Mutating a nanobody against a USP8 dimerisation domain-containing protein

The target, a USP8 dimerisation domain-containing protein from Steinernema: MNSDVLIVLNPKVRFEQLVAKSTVNVQLHPSMPLMRLIDALCLMKRLYEEYFEARNLEYAYMYGMRILSVSKAVVSRQDYCSSMTHIIENKILSKEFYAQMEQIRDAINHTYAKEAELLSKNMQERREQLLSATVSPESEHA

The starting nanobody, numbered sequentially along its chain: QVQLVESGGGLVQAEGSLRLSCLVSGDNIISFDMGWYRQAPGKQREFVARISFFGVEDYADSVRGRFTISKDNSKKTLYLQMGSLQPEDTAVYYCRLGWPYPYWGQGTQVTVSS

This is the structural model for those sequences.
């Protein structure tokens, strides 16, 4: 059984792998202007929204998590100032953003659980078909 | 990897006060969506309060004006100051970190006697 099949059969492991893809350390060049990071956050927010509209929930989740990671880096900068808080708080990390991200996560986990159940059922049916085809009175040992 | 440890629960008289603490340990880049939930015997777990990275607070209507959520980022600690406690506030209180997936503490019992 290949590793891709084993992952789909285990929704928890599958989601943990999505998390790993979503939470890679963000390496930001120290000399990058802070406003360029803000512009990048705004672009990432538009991409996040486009993936959500397209029902590509895995990519929406990945971009949402990257928005959180970059936002943490922005607010940790020495040149970060409180005037920038309204942009991040109101346009990027709003209450609605957090609520939607929870909805996306729940939908992904629901989908993973359903796909695991369907794959397990299909594999059981295939195993039963193969056992039926390989068992005959003439070929059965003793 | 991430652990949440609640403390500060106990038995208190009605109209009393308690302060709950939640220590967050482990390597967690996502300390934005932190909050408190509670569960009374035989009931579903319910939202109490949450705080954003920037300190924006949100409260359940049943506790608004009586409870105050706060955090100390340097100590990696989330707080819930509970005032004007009533018997209906009796529950196990849980700390929650929402990302990347929900992390829960073990809970701390709060019992409010009349």
């Amino acid at each position: 059984m290949n590793s891709d099949v084993l992952i789909v059969l285990n929704p928890k492991v599958r989601f943990e792998q999505l998390v790993a893809k979503s939470t890679v350390n963000v390496q930001l060049h120290p000399s990058m202007p802070l406003m360029r990071l803000i512009d990048a956050l705004c672009l990432m927010k538009r991409l996040y929204e486009e993936y959500f509209e397209a029902r590509n929930l895995e990519y929406a989740y990945m971009y949402g998590m990257r928005i959180l990671s970059v936002s943490k880096a922005v607010v940790s900068r020495q040149d970060y100032c409180s005037s920038m808080t309204h942009i991040i708080e109101n346009k990027i990390l709003s209450k609605e953003f957090y609520a939607q991200m929870e909805q996306i996560r729940d939908a992904i986990n629901h989908t993973y659980a359903k796909e695991a159940e369907l794959l397990s059922k299909n594999m059981q049916e295939r195993r039963e078909q193969l056992l039926s085809a390989t068992v005959s009175p003439e070929s059965e040992h003793a | 990897q991430v652990q949440l440890v609640e403390s500060g629960g106990g038995l208190v008289q009605a109209e009393g006060s308690l302060r709950l603490s939640c220590l967050v340990s482990g390597d967690n880049i996502i300390s934005f969506d932190m909050g408190w939930y509670r569960q009374a015997p035989g009931k579903q777990r319910e939202f109490v309060a949450r705080i954003s990275f920037f300190g924006v607070e949100d409260y359940a209507d049943s506790v608004r004006g009586r409870f105050t959520i706060s955090k100390d980022n340097s100590k990696k600690t989330l707080y819930l100051q509970m005032g004007s406690l009533q018997p209906e506030d009796t529950a196990v209180y849980y700390c929650r970190l929402g990302w990347p997936y929900p992390y829960w503490g073990q809970g701390t019992q709060v019992t409010v006697s009349s």

All structures and outcomes here were computed predictions, not laboratory measurements.

Step 1. The nanobody received p.Phe32Tyr in CDR1 and p.Gly98Arg in CDR3. Phe32 had rested against target Leu68, Ser71, Lys72, Leu93 and Tyr98, while Gly98's backbone hydrogen-bonded to target Arg105. The variant was predicted to bind more weakly than the parent sequence. It could not be placed reliably, leaving neither mutation individually to blame.

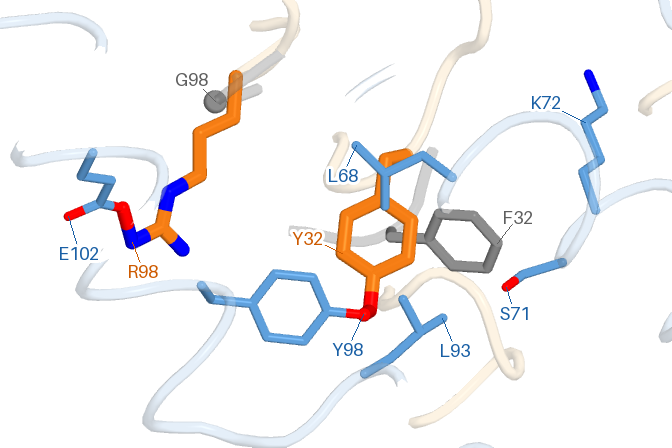
Mutations p.Phe32Tyr and p.Gly98Arg (old side chains gray, new orange), with target residues including Leu68, Tyr98 and Glu102 in blue. Here and below, any dashes link polar atoms that lie close in one sampled model; the text follows the consensus of the predictions, so the two can differ.

Step 2. Next came p.Ile30His and p.Tyr101Trp. Ile30 had only grazed target Met65, Leu68, Ser69 and Lys72; Tyr101 lay against target Phe15 and Val19. The pair was inferior by the score. Its binding geometry was uncertain, though tryptophan may have been too bulky.

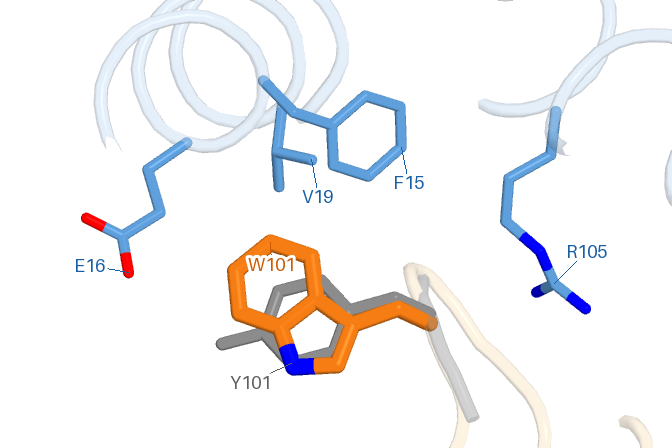
Mutation p.Tyr101Trp with target Phe15, Glu16, Val19 and Arg105.

Step 3. Mutation p.Ile29Pro replaced a residue whose backbone bonded to target Lys72, and p.Tyr101Gln removed the ring beside target Phe15 and Val19. Weaker binding was predicted, with no dependable pose. Proline might have distorted CDR1, or glutamine might have covered the hydrophobic patch poorly.

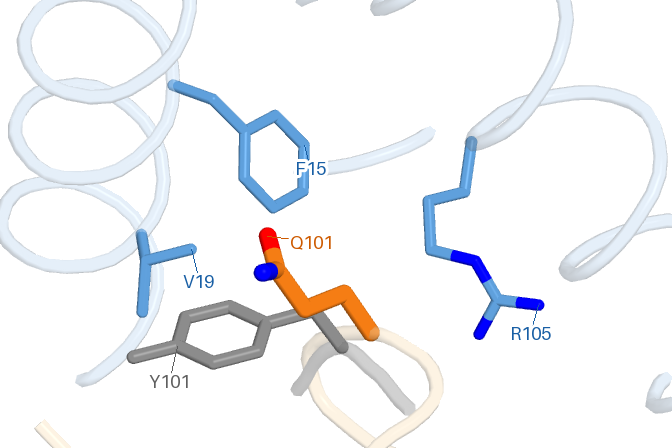
Mutation p.Tyr101Gln with target Phe15, Val19 and Arg105.

Step 4. Both p.Ile29Asn and p.Phe32Ile fell in CDR1, where the original residues met target Lys72 through a backbone bond and ring packing, respectively. By the score, the result was inferior to the parent sequence. No clear arrangement emerged; losing the broad aromatic surface was one possible cause.

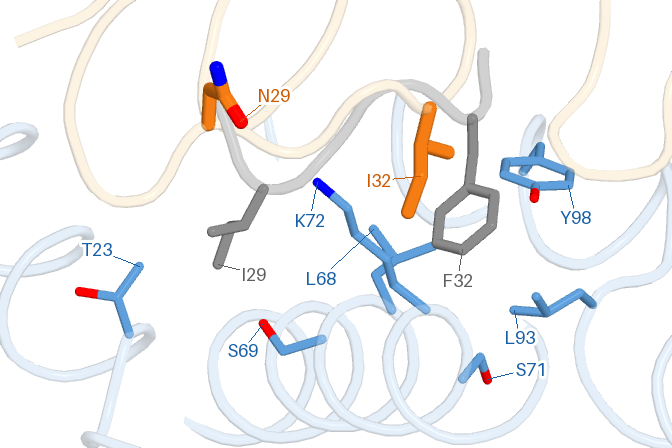
Mutations p.Phe32Ile and p.Ile29Asn with target residues including Leu68, Lys72 and Tyr98.

Step 5. Two acids entered CDR3 through p.Pro100Asp and p.Tyr101Glu. Pro100 had touched target Val19 and Met65, with backbone bonds to target Tyr61 and Arg105; Tyr101 covered target Phe15 and Val19. Predicted binding was far weaker, and the pose unresolved. Burying charges against this largely nonpolar surface was probably costly.

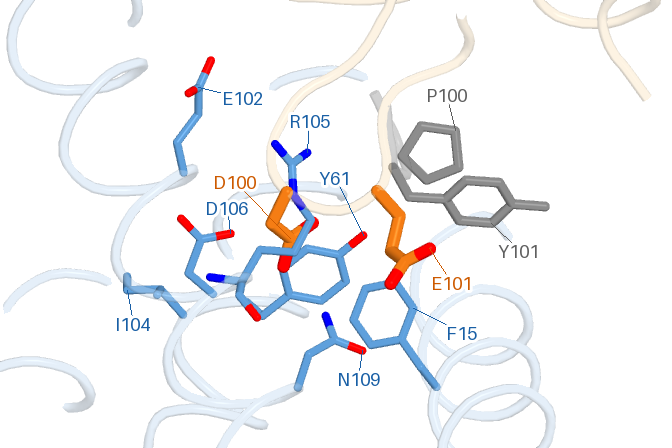
Mutations p.Pro100Asp and p.Tyr101Glu, overlaid on the parent's pose, with target residues including Phe15, Tyr61 and Arg105.

Step 6. This step combined p.Arg96Thr and p.Trp99Leu. Arg96 had formed a salt bridge with target Glu102 but sat near the like-charged target Arg105. Trp99 contacted target Met65, Leu68, Met101, Glu102 and Arg105. The variant was predicted to bind more tightly and became the parent sequence. Thr96 made no lasting contact, while Leu99 nestled against target Tyr61, Met101 and Glu102. The nanobody shifted, gaining a hydrogen bond from its Tyr37 to target Glu102 and losing Ile29's backbone bond. Less repulsion, less bulk or both may have helped.

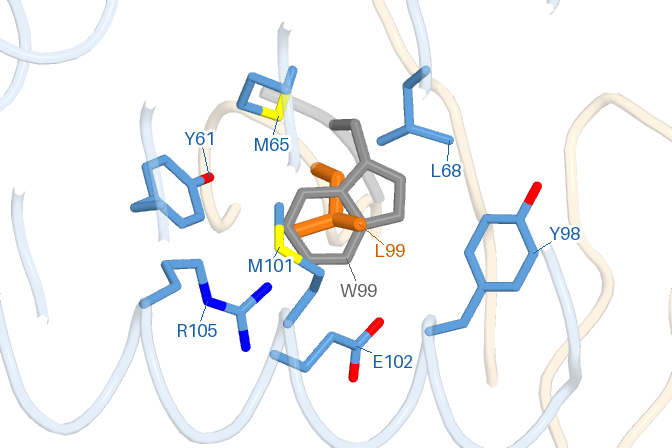
Mutation p.Trp99Leu with target residues including Tyr61, Met101 and Glu102.

Step 7. Mutations p.Phe53Leu and p.Leu99Tyr altered CDR2's Phe53, now against target Lys72, and the leucine beside target Tyr61, Met101 and Glu102. The outcome was far inferior by the score, without a trustworthy pose. A ring at 99 may have crowded the site, or one at 53 may have been needed.

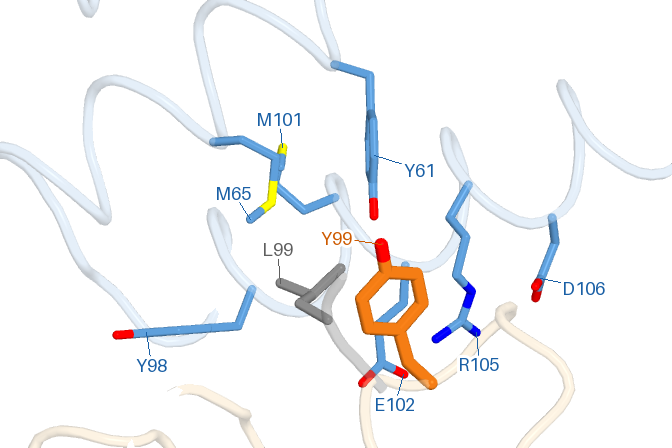
Mutation p.Leu99Tyr, overlaid on the parent's pose, with target residues including Tyr61, Met101 and Glu102.

Step 8. With p.Ser52Phe and p.Leu99Phe, rings replaced the serine touching target Tyr98 and the same leucine. Much weaker binding was predicted. Both rings kept their predecessors' contacts, and Phe99 added target Met65, but nanobody Arg50 lost its packing against target Tyr98, Ala99 and Glu102. The extra bulk may have displaced it.

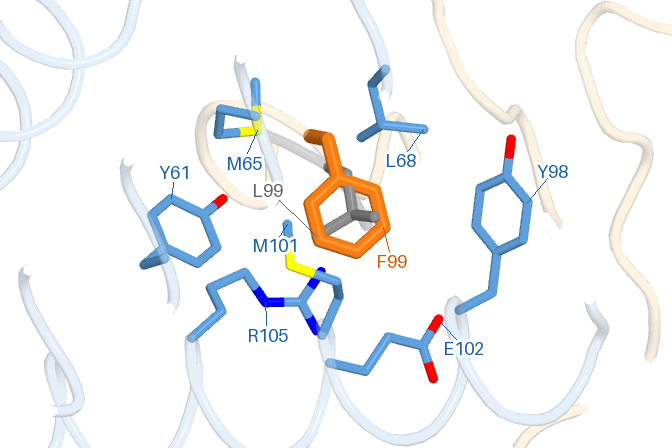
Mutation p.Leu99Phe with target residues including Tyr61, Met65 and Met101.

Step 9. Mutations p.Phe53Leu and p.Phe54Tyr changed adjacent CDR2 rings. Both had touched target Lys72, and Phe54 also reached target Ser71, Val75 and Leu93. The variant proved far inferior by the score and had no reliable placement. Sharing p.Phe53Leu with step 7 cast suspicion on that mutation without isolating it.

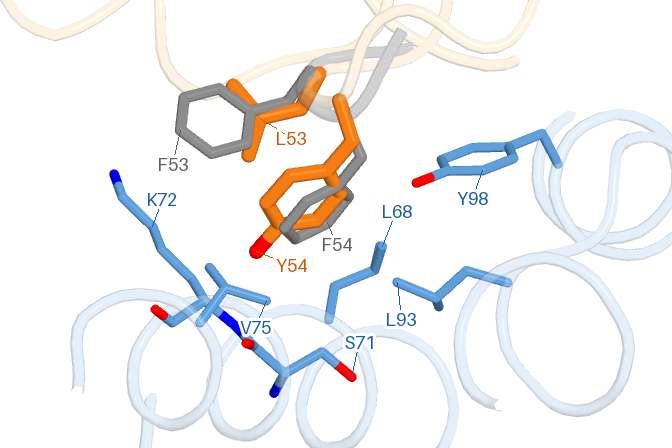
Mutations p.Phe54Tyr and p.Phe53Leu, overlaid on the parent's pose, with target residues including Lys72, Val75 and Leu93.

Step 10. Mutation p.Arg50Pro was paired with p.Gly98Ser. Arg50 had lain along target Tyr98 and Ala99 and formed a salt bridge with target Glu102; Gly98's backbone bonded to target Arg105. Binding was predicted to weaken greatly, and the pose was uncertain. Proline could not supply the salt bridge, and serine may have constrained CDR3.

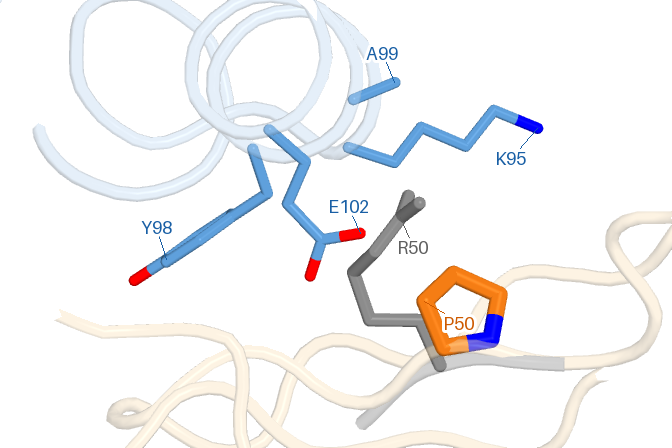
Mutation p.Arg50Pro, overlaid on the parent's pose, with target Lys95, Tyr98, Ala99 and Glu102.

Step 11. Here p.Phe32Tyr accompanied p.Phe54Leu. Phe32 had contacted target Met65, Leu68 and Lys72, and Phe54 target Ser71, Lys72, Val75 and Leu93. Superior by the score, this variant became the parent sequence. Tyr32 had no persistent contact, while Leu54 met target Val75 and Glu89. Nanobody Ser31 and Asp33 gained hydrogen bonds to target Lys72 and Tyr98, respectively, and Asp33 no longer lay near target Glu102. The benefit may have come from this resettling.

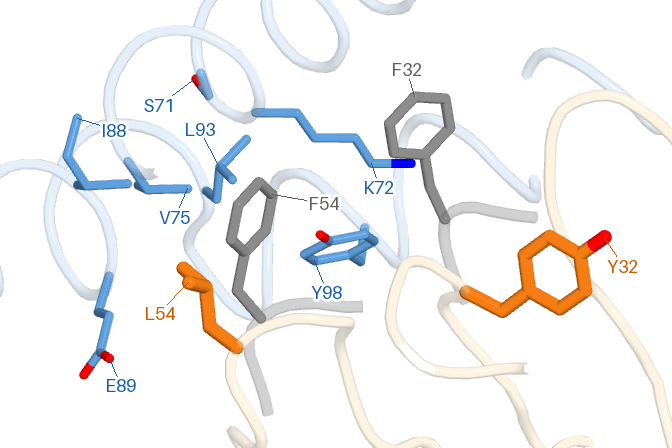
Mutations p.Phe54Leu and p.Phe32Tyr with target residues including Lys72, Val75 and Glu89.

Step 12. Mutation p.Ile29Ser, at a position now lacking steady contact, joined p.Gly98Arg, at the glycine bonded to target Arg105. The variant was predicted to bind far more weakly. Ser29's backbone reached target Lys72, and Arg98 kept the backbone bond while adding a salt bridge to target Glu102. However, nanobody Ser31, Asp33 and Tyr37 lost their hydrogen bonds, suggesting that a side chain at 98 disturbed the surrounding network.

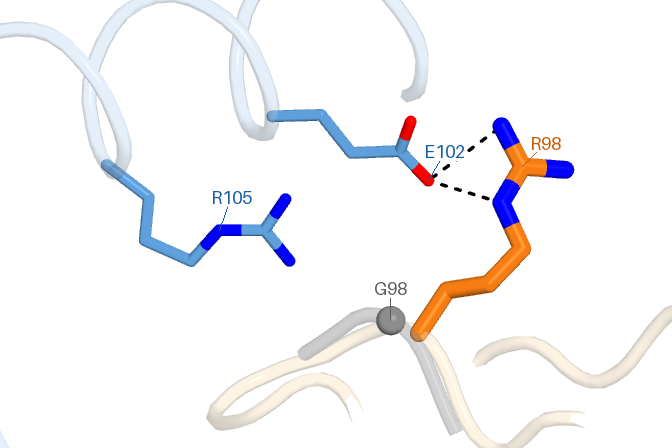
Mutation p.Gly98Arg with target Glu102 and Arg105.

Step 13. Mutations p.Leu99Met and p.Pro100Gly replaced the leucine against target Met65, Met101 and Glu102 and the proline against target Val19 and Met65. Predicted binding was essentially unchanged, and the parent sequence was retained. Met99 preserved the packing and took over Pro100's backbone bond to target Tyr61. Gly100 made only glancing contact, perhaps offset by a new hydrogen bond between nanobody Tyr103 and target Glu16.

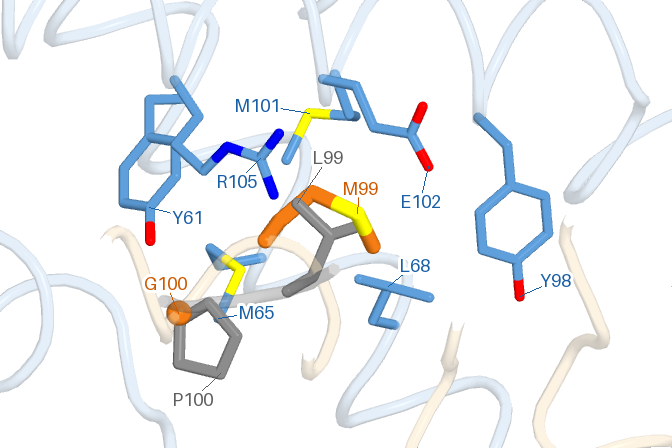
Mutations p.Leu99Met and p.Pro100Gly with target residues including Tyr61, Met65 and Met101.

Step 14. Mutations p.Asp58Ser and p.Gly98Asp removed an acid touching target Lys95 and placed one at the glycine bonded to target Arg105. The result was far inferior by the score, with no settled pose. Arginine, serine and aspartate at 98 had now all accompanied losses, suggesting a need for glycine's small size or flexibility.

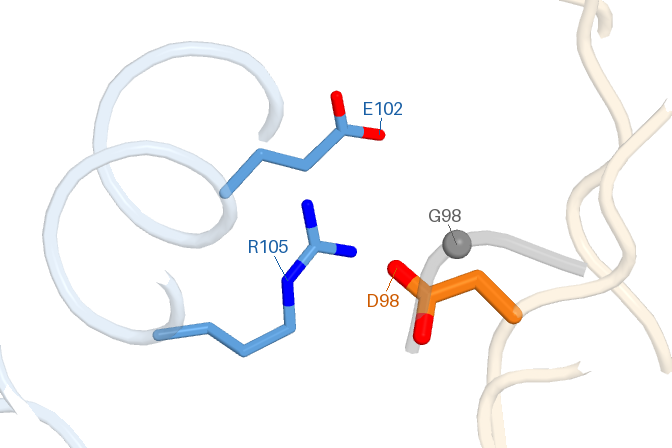
Mutation p.Gly98Asp, overlaid on the parent's pose, with target Glu102 and Arg105.

Step 15. Mutation p.Ile29Ser was combined with p.Asp33Ser. Ile29 had no steady partner, whereas Asp33 touched and hydrogen-bonded to target Tyr98. Tighter binding was predicted, and both mutations entered the parent sequence. Ser29 took over the backbone bond to target Lys72 from Ser31, Ser33 hydrogen-bonded to target Glu102, and Tyr32 settled against target Met65, Leu68 and Lys72. A neutral hydroxyl plausibly suited the glutamate better than another acid. The contrast with step 12 also pointed to p.Gly98Arg as the problem there.

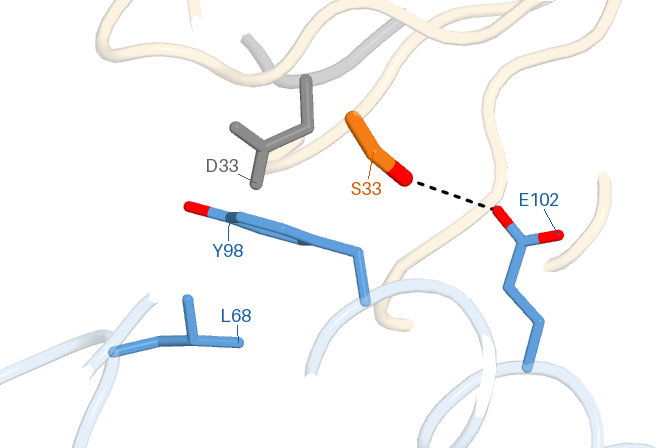
Mutation p.Asp33Ser with target Leu68, Tyr98 and Glu102.

Step 16. In CDR2, p.Arg50Asn replaced the arginine that touched target Tyr98 and Ala99 and paired with target Glu102, while p.Val56Trp enlarged a residue against target Glu89. Predicted binding became much weaker. Asn50 held no steady contact, Trp56 only brushed target Lys95, and nanobody Tyr37 lost its bond to target Glu102. Stripping partners from that glutamate was a likely cause.

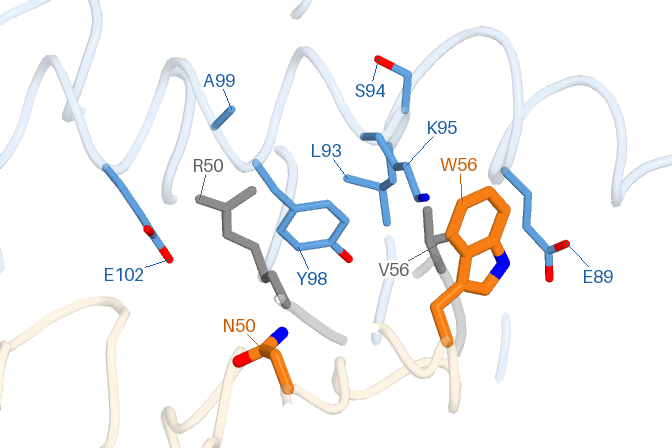
Mutations p.Arg50Asn and p.Val56Trp with target residues including Glu89, Lys95 and Glu102.

The best design came from step 15 and carried p.Ile29Ser, p.Phe32Tyr, p.Asp33Ser, p.Phe54Leu, p.Arg96Thr and p.Trp99Leu. It was far superior to the start by the score, with a confidently modelled interface.

Its sequence: QVQLVESGGGLVQAEGSLRLSCLVSGDNSISYSMGWYRQAPGKQREFVARISFLGVEDYADSVRGRFTISKDNSKKTLYLQMGSLQPEDTAVYYCTLGLPYPYWGQGTQVTVSS

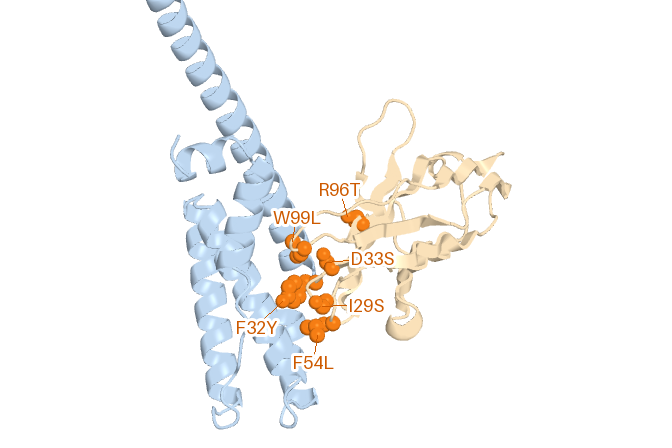
The final complex, with the target pale blue, the nanobody pale orange and side chains differing from the start as orange spheres.

The predictions favored surrounding target Glu102 with a positive charge and neutral hydrogen-bond donors, supplied by nanobody Arg50, Ser33 and Tyr37. In CDR3, they favored a neutral residue at 96, glycine at 98 for the backbone bond to target Arg105, and leucine or perhaps methionine at 99 against target Met101. Nanobody Pro100 and Tyr101 covered the hydrophobic patch of target Phe15, Val19 and Met65, although the proline appeared replaceable. Elsewhere, the preferred arrangement placed nanobody rings at 32 and 53 around target Lys72, Ser29's backbone against that lysine, Leu54 on target Val75 and Asp58 beside target Lys95.

The predictions disfavored any tested side chain at nanobody position 98, aromatic bulk at 99, acids at 100 and 101, and loss of Arg50 or Phe53. Because mutations always came in pairs, these preferences remained inferences about individual positions.